# A nanobody against a dinitrogenase iron-molybdenum cofactor protein

Target sequence: MSMKVAIACTLGKVAEHFGYCEKFVIYEIEAGKIKSKEEVKNPGHVPGYLPKFLKEKGVDIVIAGGIGPRAINLLNSFNIKVISRVSGNEKEVIENFLKGELKEMSRSCKE

Starting nanobody: QVQLVESGGGLVQPGRSLRLSCAASGYTTTVIHMAWYRQAPGKQRELVASIWNDGDTNYADSVKGRFTISRDNGKNTVYLQMNSLKPEDTAVYYCNVGFSDYWGQGTQVTVSS

Predicted structure:
């Protein structure tokens, strides 16, 4: 099964906020292995634009530290799964994702 | 080290039910995604159902309404309740964690008169 995973990144780490990341690192994964890697500079912060941009890139999954509910709703409407509260080096994050062991940051007291 | 152990397969008559389970060990956290695949003789392995750690599910069209995937996050265990079984459901069923190339050993499901 082939799929694309986009990681919102700043300085080689998962960005704390989806909309203000430096770039997206987009991995194409097939049969549990990275088939290709593309780095795309953040096209700019325009309300509602980034979810559509990622849809047009064929992204199936987005990984970020934080992401607002409006962006989540748009991504979900495009059948893009959102994995939030992730931190750390982006290369380690994708490796852990492939293992099924992606760590989420500590949950806030608010549920 | 990661280990996947499937169980619950068997030989059943059409219209009967089976429940498959897969325990994923070697993980220190709740795994983000678990799935069941199946492979019938002469066919490619195909997705049957998948489930995310937040409970979101996906189903193949051929099993919608008959099969239910569920999970126990505390045990990293995924289940497949298979109701109203048909001969075309005959296959080896495999467990997968994440989107890795780690596969369970599989469990045979045979639906026959």
């Amino acid at each position: 099964m082939s799929m694309k995973v986009a990681i919102a990144c700043t300085l080689g780490k998962v960005a704390e906020h989806f909309g203000y990341c430096e770039k997206f690192v987009i991995y194409e994964i097939e049969a549990g292995k990275i088939k290709s890697k593309e780095e795309v500079k953040n096209p700019g912060h325009v309300p509602g634009y980034l979810p559509k941009f990622l849809k047009e890139k064929g992204v199936d999954i987005v990984i970020a530290g934080g992401i607002g509910p409006r962006a989540i709703n748009l991504l979900n409407s495009f059948n893009i799964k959102v994995i939030s509260r992730v931190s750390g080096n982006e290369k380690e994050v994708i490796e852990n994702f492939l293992k099924g062991e992606l760590k989420e940051m500590s949950r806030s007291c608010k549920e | 080290q990661v280990q996947l152990v499937e169980s619950g397969g068997g030989l059943v008559q059409p219209g009967r039910s089976l429940r498959l389970s897969c325990a994923a060990s070697g993980y220190t956290t709740t795994v983000i995604h678990m799935a069941w695949y199946r492979q019938a003789p002469g066919k490619q392995r195909e997705l049957v159902a998948s489930i995310w750690n937040d409970g979101d599910t996906n189903y193949a069209d051929s099993v919608k309404g008959r099969f239910t995937i569920s999970r126990d996050n505390g045990k990293n265990t995924v289940y497949l309740q298979m109701n109203s079984l048909k001969p075309e459901d005959t296959a080896v069923y495999y467990c997968n964690v994440g989107f890795s190339d780690y596969w369970g050993q599989g469990t045979q499901v045979t639906v026959s008169s």

The site on the target combines a helix ending in Phe97, Leu98 and Lys99, the loop that follows it, and neighboring strands carrying Met3, Ile61 and Lys81. Numbering runs sequentially along each chain, with no antibody scheme applied. All structures and binding changes here are computed from predicted interfaces, not measured.

In the binder's CDR1, Tyr27 lies against target Glu101, and Ile32 against Phe97, Gly100 and Leu102. In CDR2, Trp52 rests on target Ile61 and Lys81, while Asp54 and Asp56 form salt bridges with that lysine. In CDR3, Phe99 touches target Met3, Ile61 and Phe97, and the backbones of Phe99 and Ser100 hydrogen-bond to those of Gly32 and Leu98, respectively.

Each mutant is compared with the parent sequence, meaning the best design up to that point. All replacements are in the binder.

## 1. Thr29→Tyr

Introducing Thr29→Tyr into CDR1 increases predicted affinity. The threonine only grazes target Glu101 and Lys103, whereas the tyrosine lies across Glu101, Leu102 and Lys103 and bonds to Glu101 through its backbone. A broad ring plausibly suits the aliphatic stems of these long charged residues.

The neighbors also engage: binder Thr30 makes a backbone hydrogen bond with target Leu102, Ile32 reaches Glu101, and Asn53 bonds to Glu104. This mutant becomes the parent sequence.

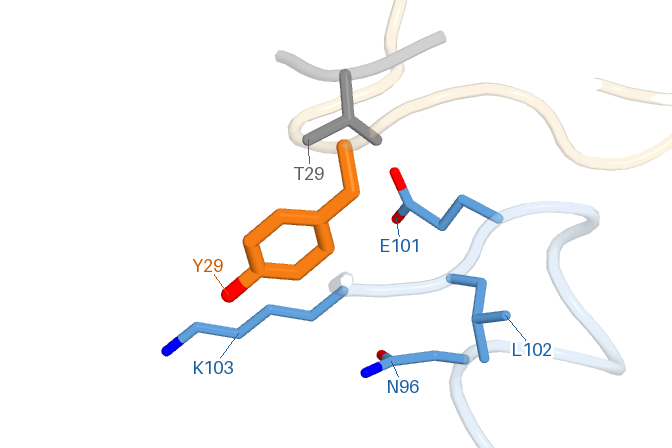
Thr29→Tyr beside target Asn96, Glu101, Leu102 and Lys103, with the old side chain in gray, the new one in orange and target residues in blue. Dashes in these pictures mark polar contacts in a single prediction; the text counts only contacts that most of the models share.

## 2. Tyr29→Asn and Ile32→Arg

For Tyr29→Asn with Ile32→Arg, the computed verdict is a severely impaired binder. The model cannot place it reliably on the target, so there are no new contacts to read. Asparagine gives up the ring, and arginine brings a charge to where isoleucine meets the greasy target residues Phe97 and Leu102. Either could be responsible, and neither is kept.

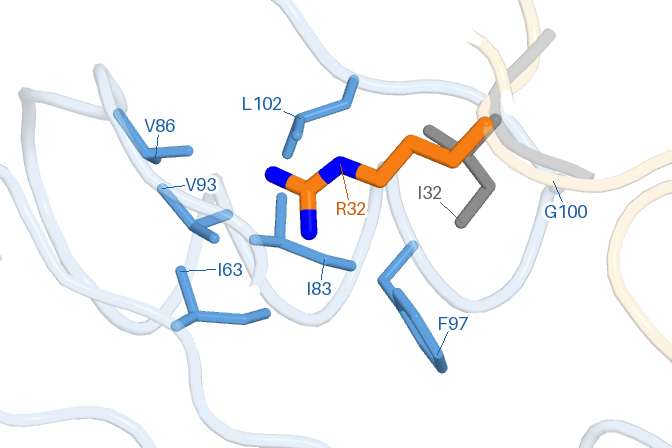
Ile32→Arg, overlaid on the parent's pose, among target residues including Ile83, Phe97, Gly100 and Leu102.

## 3. Asp54→Ala

Once Asp54→Ala is introduced, the nanobody is predicted to be a much weaker binder. No dependable binding position emerges. Alanine cannot replace the salt bridge from this CDR2 residue to target Lys81, and binder Asp56 apparently cannot compensate. The aspartate stays.

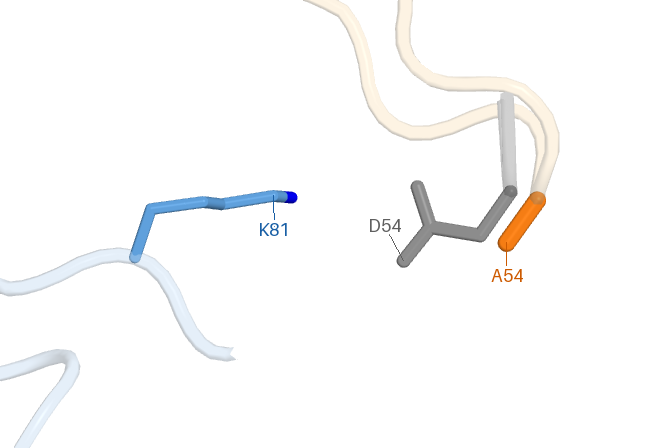
Asp54→Ala next to target Lys81.

## 4. Tyr27→Glu and Asp56→Glu

Carrying Tyr27→Glu and Asp56→Glu, the binder is expected to attach far less firmly. Its placement is again uncertain. In the parent sequence, Tyr27 hydrogen-bonds to the backbone of target Lys99 and leans on Glu101, which might repel a glutamate. At position 56 the charge is preserved, but the extra methylene could misalign the bridge to target Lys81. These effects cannot be separated, and both replacements are dropped.

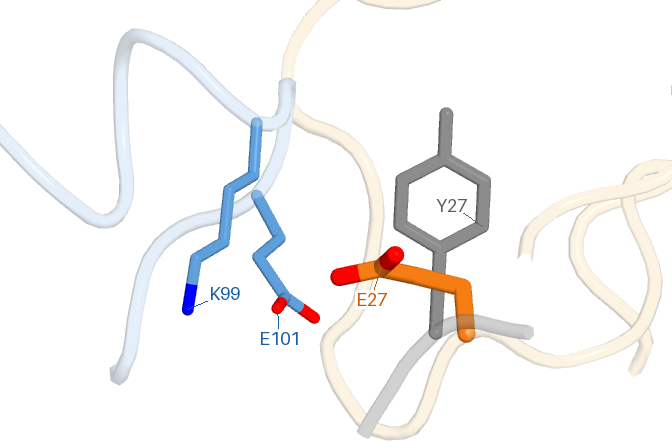
Tyr27→Glu, superimposed on the parent's pose, near target Lys99 and Glu101.

## 5. Tyr29→Asp and Trp52→Glu

The modelled effect of Tyr29→Asp with Trp52→Glu is strongly unfavorable. No convincing complex forms. The binder loses both the ring on the target's Glu101–Lys103 stretch and the indole covering Ile61, Lys81 and Ile83. Glutamate might pair with the lysine, but should be a poor partner for the isoleucines. The blame cannot be divided here, and the parent sequence stands.

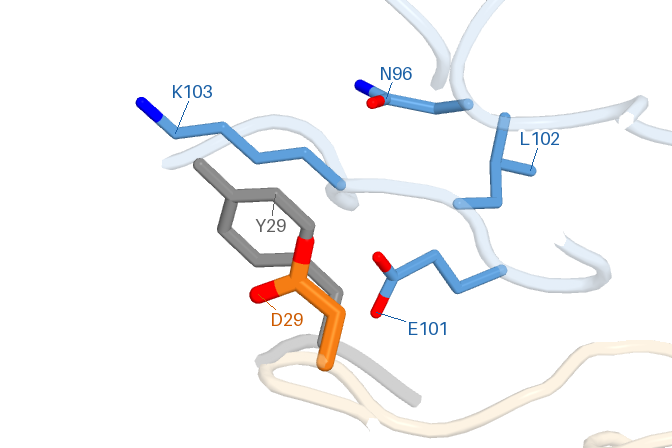
Tyr29→Asp, placed on the parent's pose, with target Asn96, Glu101, Leu102 and Lys103.

## 6. Tyr29→His

Introducing Tyr29→His lowers predicted affinity. Histidine keeps the backbone hydrogen bond and the packing with target Glu101, but no longer reaches Leu102 or Lys103. Its smaller, more polar ring seems to cover too little of the loop, so tyrosine is retained.

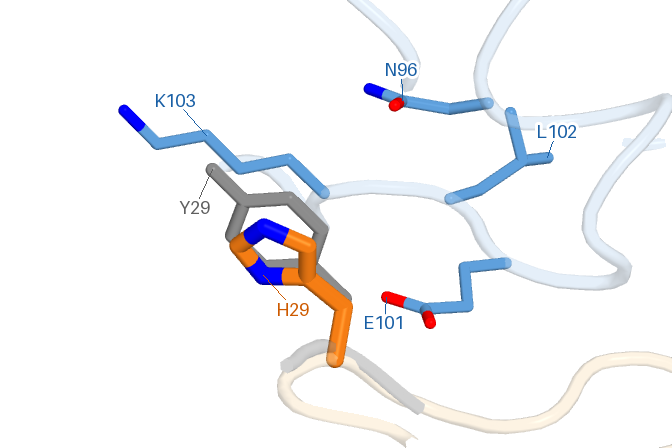
Tyr29→His alongside target Asn96, Glu101, Leu102 and Lys103.

## 7. Thr30→Phe

For Thr30→Phe, the computed verdict is a greatly improved binder. Threonine at this CDR1 position offers only its backbone bond to target Leu102. Phenylalanine preserves that bond and adds packing against Ile83, Leu102, Lys103 and Glu104, probably burying nonpolar surface that the threonine leaves open.

Binder Asn53 loses its bond to target Glu104, but Val2 and Tyr27 now press on Lys99, and the Gly26 backbone bonds to it. Phe30 joins Tyr29 in the parent sequence.

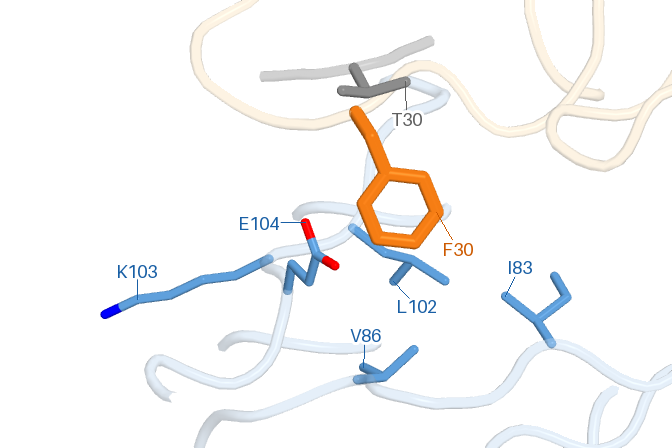
Thr30→Phe with target Ile83, Val86, Leu102, Lys103 and Glu104.

## 8. Tyr29→Ser

With Tyr29→Ser, the nanobody becomes a far weaker binder in the prediction. The model finds no trustworthy arrangement. Serine cannot span the surface under the tyrosine, which now includes target Asn96 as well as Glu101 through Lys103. That probably contributes, although the starting design docks with a small threonine here, so size alone does not explain the severity. Tyr29 stays.

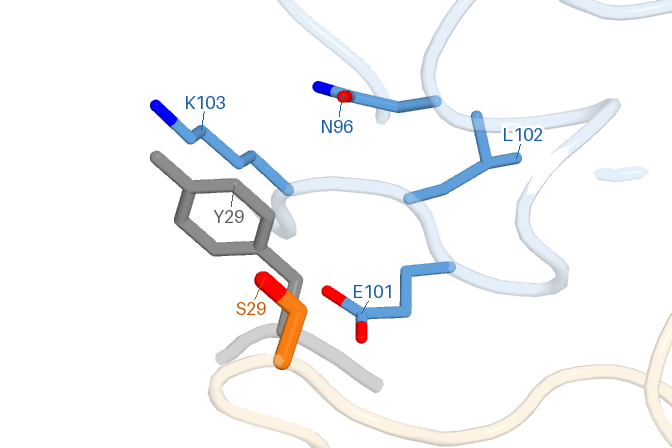
Tyr29→Ser facing target Asn96, Glu101, Leu102 and Lys103.

## 9. Asp56→Tyr

Carrying Asp56→Tyr, the binder is predicted to hold the target less firmly. The salt bridge to target Lys81 gives way to a glancing contact from the ring. Charge pairing appears more useful than aromatic bulk here, and the replacement is discarded.

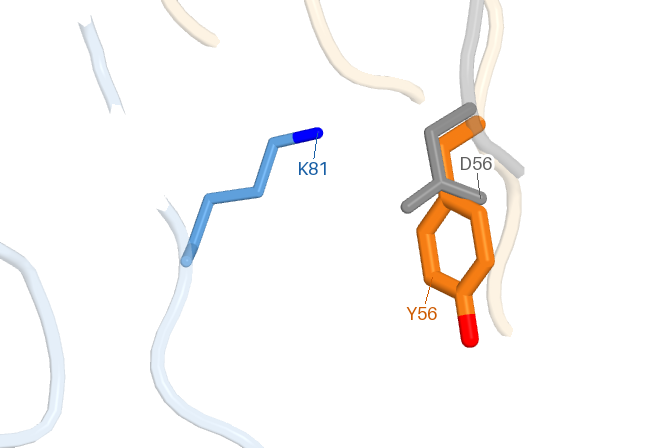
Asp56→Tyr beside target Lys81.

## 10. Tyr29→Asp

On its own, Tyr29→Asp has a strongly unfavorable computed effect. The binder has no reliable placement even with Trp52 intact. Aspartate removes the ring's packing and puts a negative charge near target Glu101. Since neutral serine also fares very badly, repulsion need not be the main cause. The parent sequence is unchanged.

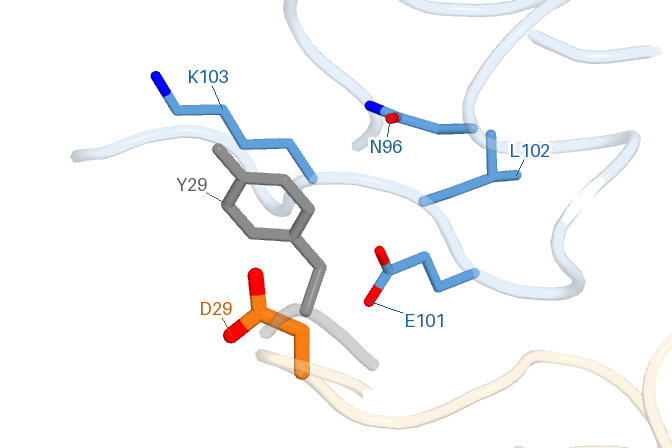
Tyr29→Asp, laid over the parent's pose, near target Asn96, Glu101, Leu102 and Lys103.

## 11. Ser100→Gln

Introducing Ser100→Gln into CDR3 leaves predicted affinity about the same. In the current parent sequence, the serine only brushes target Leu98 and Lys99. Glutamine lies against Lys99 and hydrogen-bonds to its backbone, but binder Tyr102 loses its contact with that lysine. This looks like an even trade, and it is not carried forward.

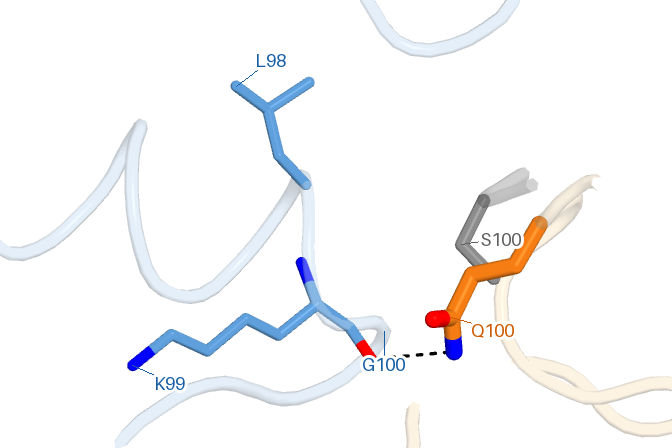
Ser100→Gln with target Leu98, Lys99 and Gly100.

## 12. Tyr29→Phe and Phe30→Val

For Tyr29→Phe with Phe30→Val, the model's verdict is a much poorer binder. Phe29 reproduces the tyrosine's contacts. Val30 keeps the backbone bond to target Leu102 and touches Glu104, but its side chain falls short of Ile83, Leu102 and Lys103. Binder Ile32 also slips off target Ile83. The contacts point toward position 30, although a cost from the missing hydroxyl at 29 cannot be excluded. Neither replacement is kept.

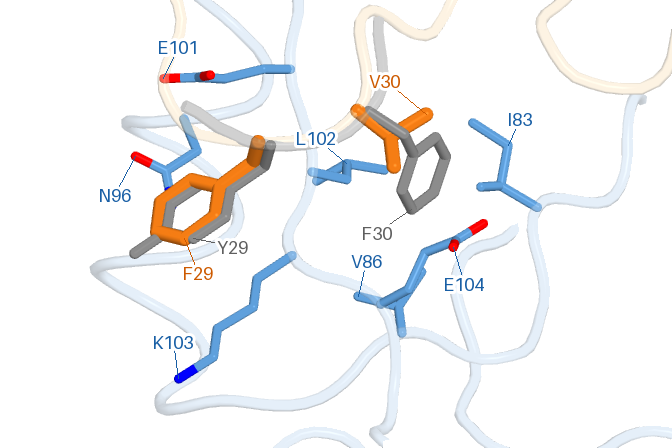
Tyr29→Phe and Phe30→Val among target residues including Ile83, Glu101, Leu102, Lys103 and Glu104.

## 13. Phe30→Asp

Once Phe30→Asp is introduced, predicted binding is much weaker. The backbone bond to target Leu102 survives, but the ring's packing disappears and the new carboxylate sits close to that of Glu104. Lost burial and repulsion probably both count.

Elsewhere, binder Gly26, Tyr27 and Ile32 lose contacts with target Lys99, Gly100 and Ile83, respectively. A regained backbone bond from binder Phe99 to target Gly32 does not make up the difference, and Phe30 remains.

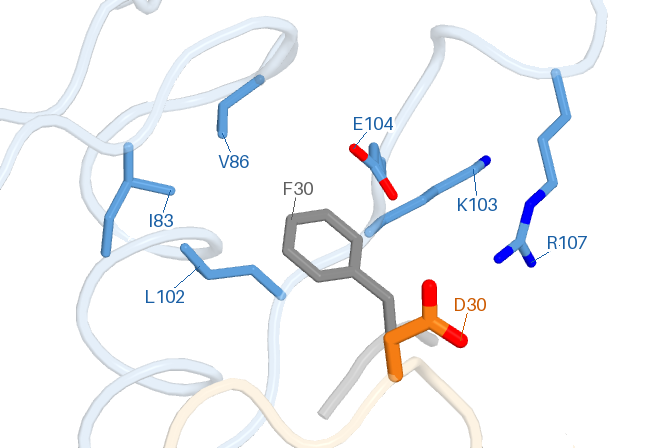
Phe30→Asp near target Ile83, Leu102, Lys103, Glu104 and Arg107.

## 14. Tyr29→Asp and Phe30→Pro

Carrying Tyr29→Asp and Phe30→Pro, the binder is expected to attach much less firmly. The model cannot settle on a complex. Both rings are gone from the target loop, and proline, which lacks an amide hydrogen, could disturb the backbone pairing with Leu102. Asp29 alone is already very damaging, so proline's share is unknown. Both are set aside.

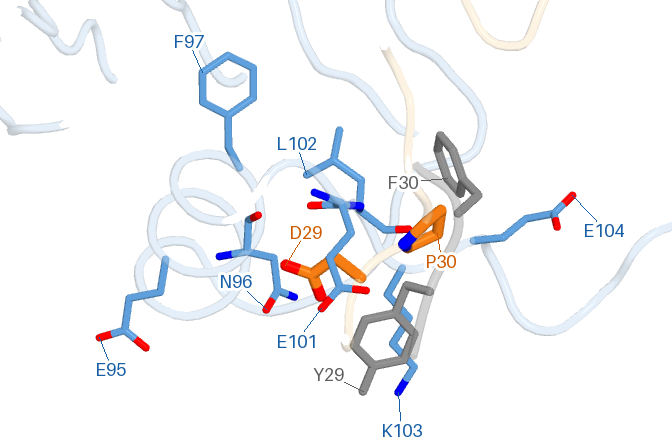
Phe30→Pro and Tyr29→Asp, superimposed on the parent's pose, with target residues including Asn96, Glu101, Leu102, Lys103 and Glu104.

## 15. Thr28→Glu and Ser100→Gly

The modelled effect of Thr28→Glu with Ser100→Gly is favorable. In CDR1, Glu28 simply keeps the threonine's backbone bond to target Glu101. In CDR3, Gly100 and Phe99 both now form backbone hydrogen bonds with target Leu98, and binder Tyr102 settles against that leucine. Glycine's flexibility may let the loop fit the helix end more closely, but neither replacement is tested alone.

The gain comes even though binder Tyr29 leaves target Asn96, and Phe30 and Ile32 leave Ile83, so those contacts seem dispensable in this arrangement. Both replacements enter the parent sequence.

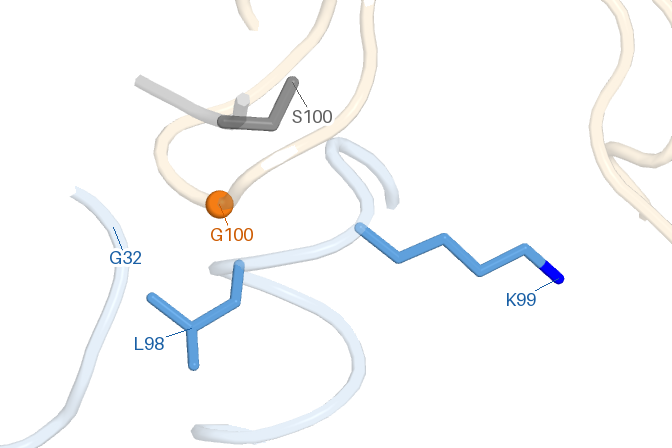
Ser100→Gly beside target Gly32, Leu98 and Lys99.

## 16. Tyr27→Leu and Asp56→Thr

Introducing Tyr27→Leu and Asp56→Thr decreases predicted affinity. Leu27 still touches target Glu101, but loses the tyrosine's packing on Lys99 and Gly100 and has no hydroxyl to bond with the Lys99 backbone. Thr56 only skims target Lys81, without a salt bridge. Binder Gly26 also loses its bond to target Lys99, and Trp52 its contact with Ile83. Both replacements plausibly cost something, and neither is adopted.

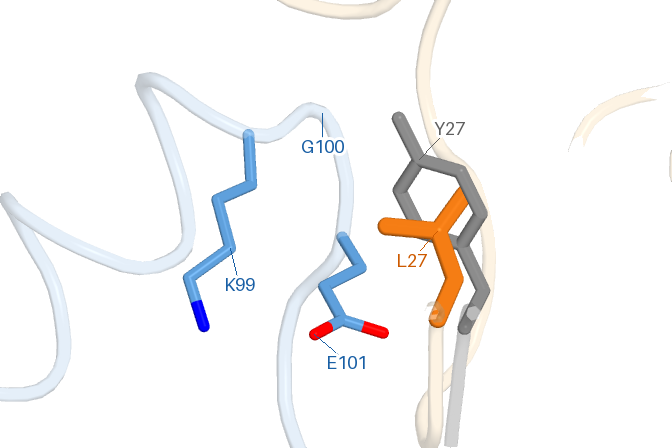
Tyr27→Leu with target Lys99, Gly100 and Glu101.

## The final design

The best design is mutant 15, carrying Thr28→Glu, Thr29→Tyr, Thr30→Phe and Ser100→Gly. It is predicted to bind far better than the starting nanobody, and its interface is modelled with confidence.

Final sequence: QVQLVESGGGLVQPGRSLRLSCAASGYEYFVIHMAWYRQAPGKQRELVASIWNDGDTNYADSVKGRFTISRDNGKNTVYLQMNSLKPEDTAVYYCNVGFGDYWGQGTQVTVSS

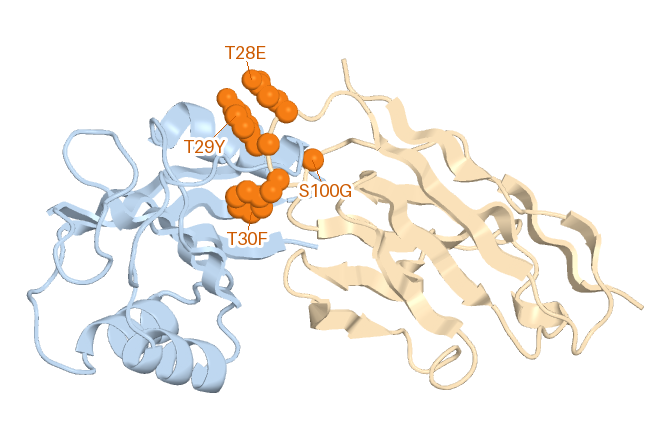
The final complex, with the target in pale blue, the binder in pale orange and the side chains that differ from the start as orange spheres.

## What this target wants

The predictions favor large aromatic side chains at binder positions 29 and 30, laid over the target loop from Glu101 to Glu104, with backbone hydrogen bonds to Glu101 and Leu102. Tyr29 and Phe30 are the best supported choices. Smaller or more polar residues do worse, and aspartate is one to avoid at either position.

At target Lys81, the predictions favor keeping both binder aspartates, with removal of Asp54 especially costly. Tyr27, Ile32 and Trp52 also look worth preserving: the tyrosine for packing and hydrogen bonding around target Lys99, the isoleucine for Phe97 and Leu102, and the tryptophan for Ile61 and Ile83. Every mutant that puts a charge at one of these positions fares badly, though each also carries a second replacement.

In CDR3, the favored arrangement keeps Phe99 against target Met3 and Phe97 and brings the backbone up to Leu98. Gly100, introduced together with Glu28, fits that arrangement, whereas a longer glutamine at position 100 offers no net predicted gain.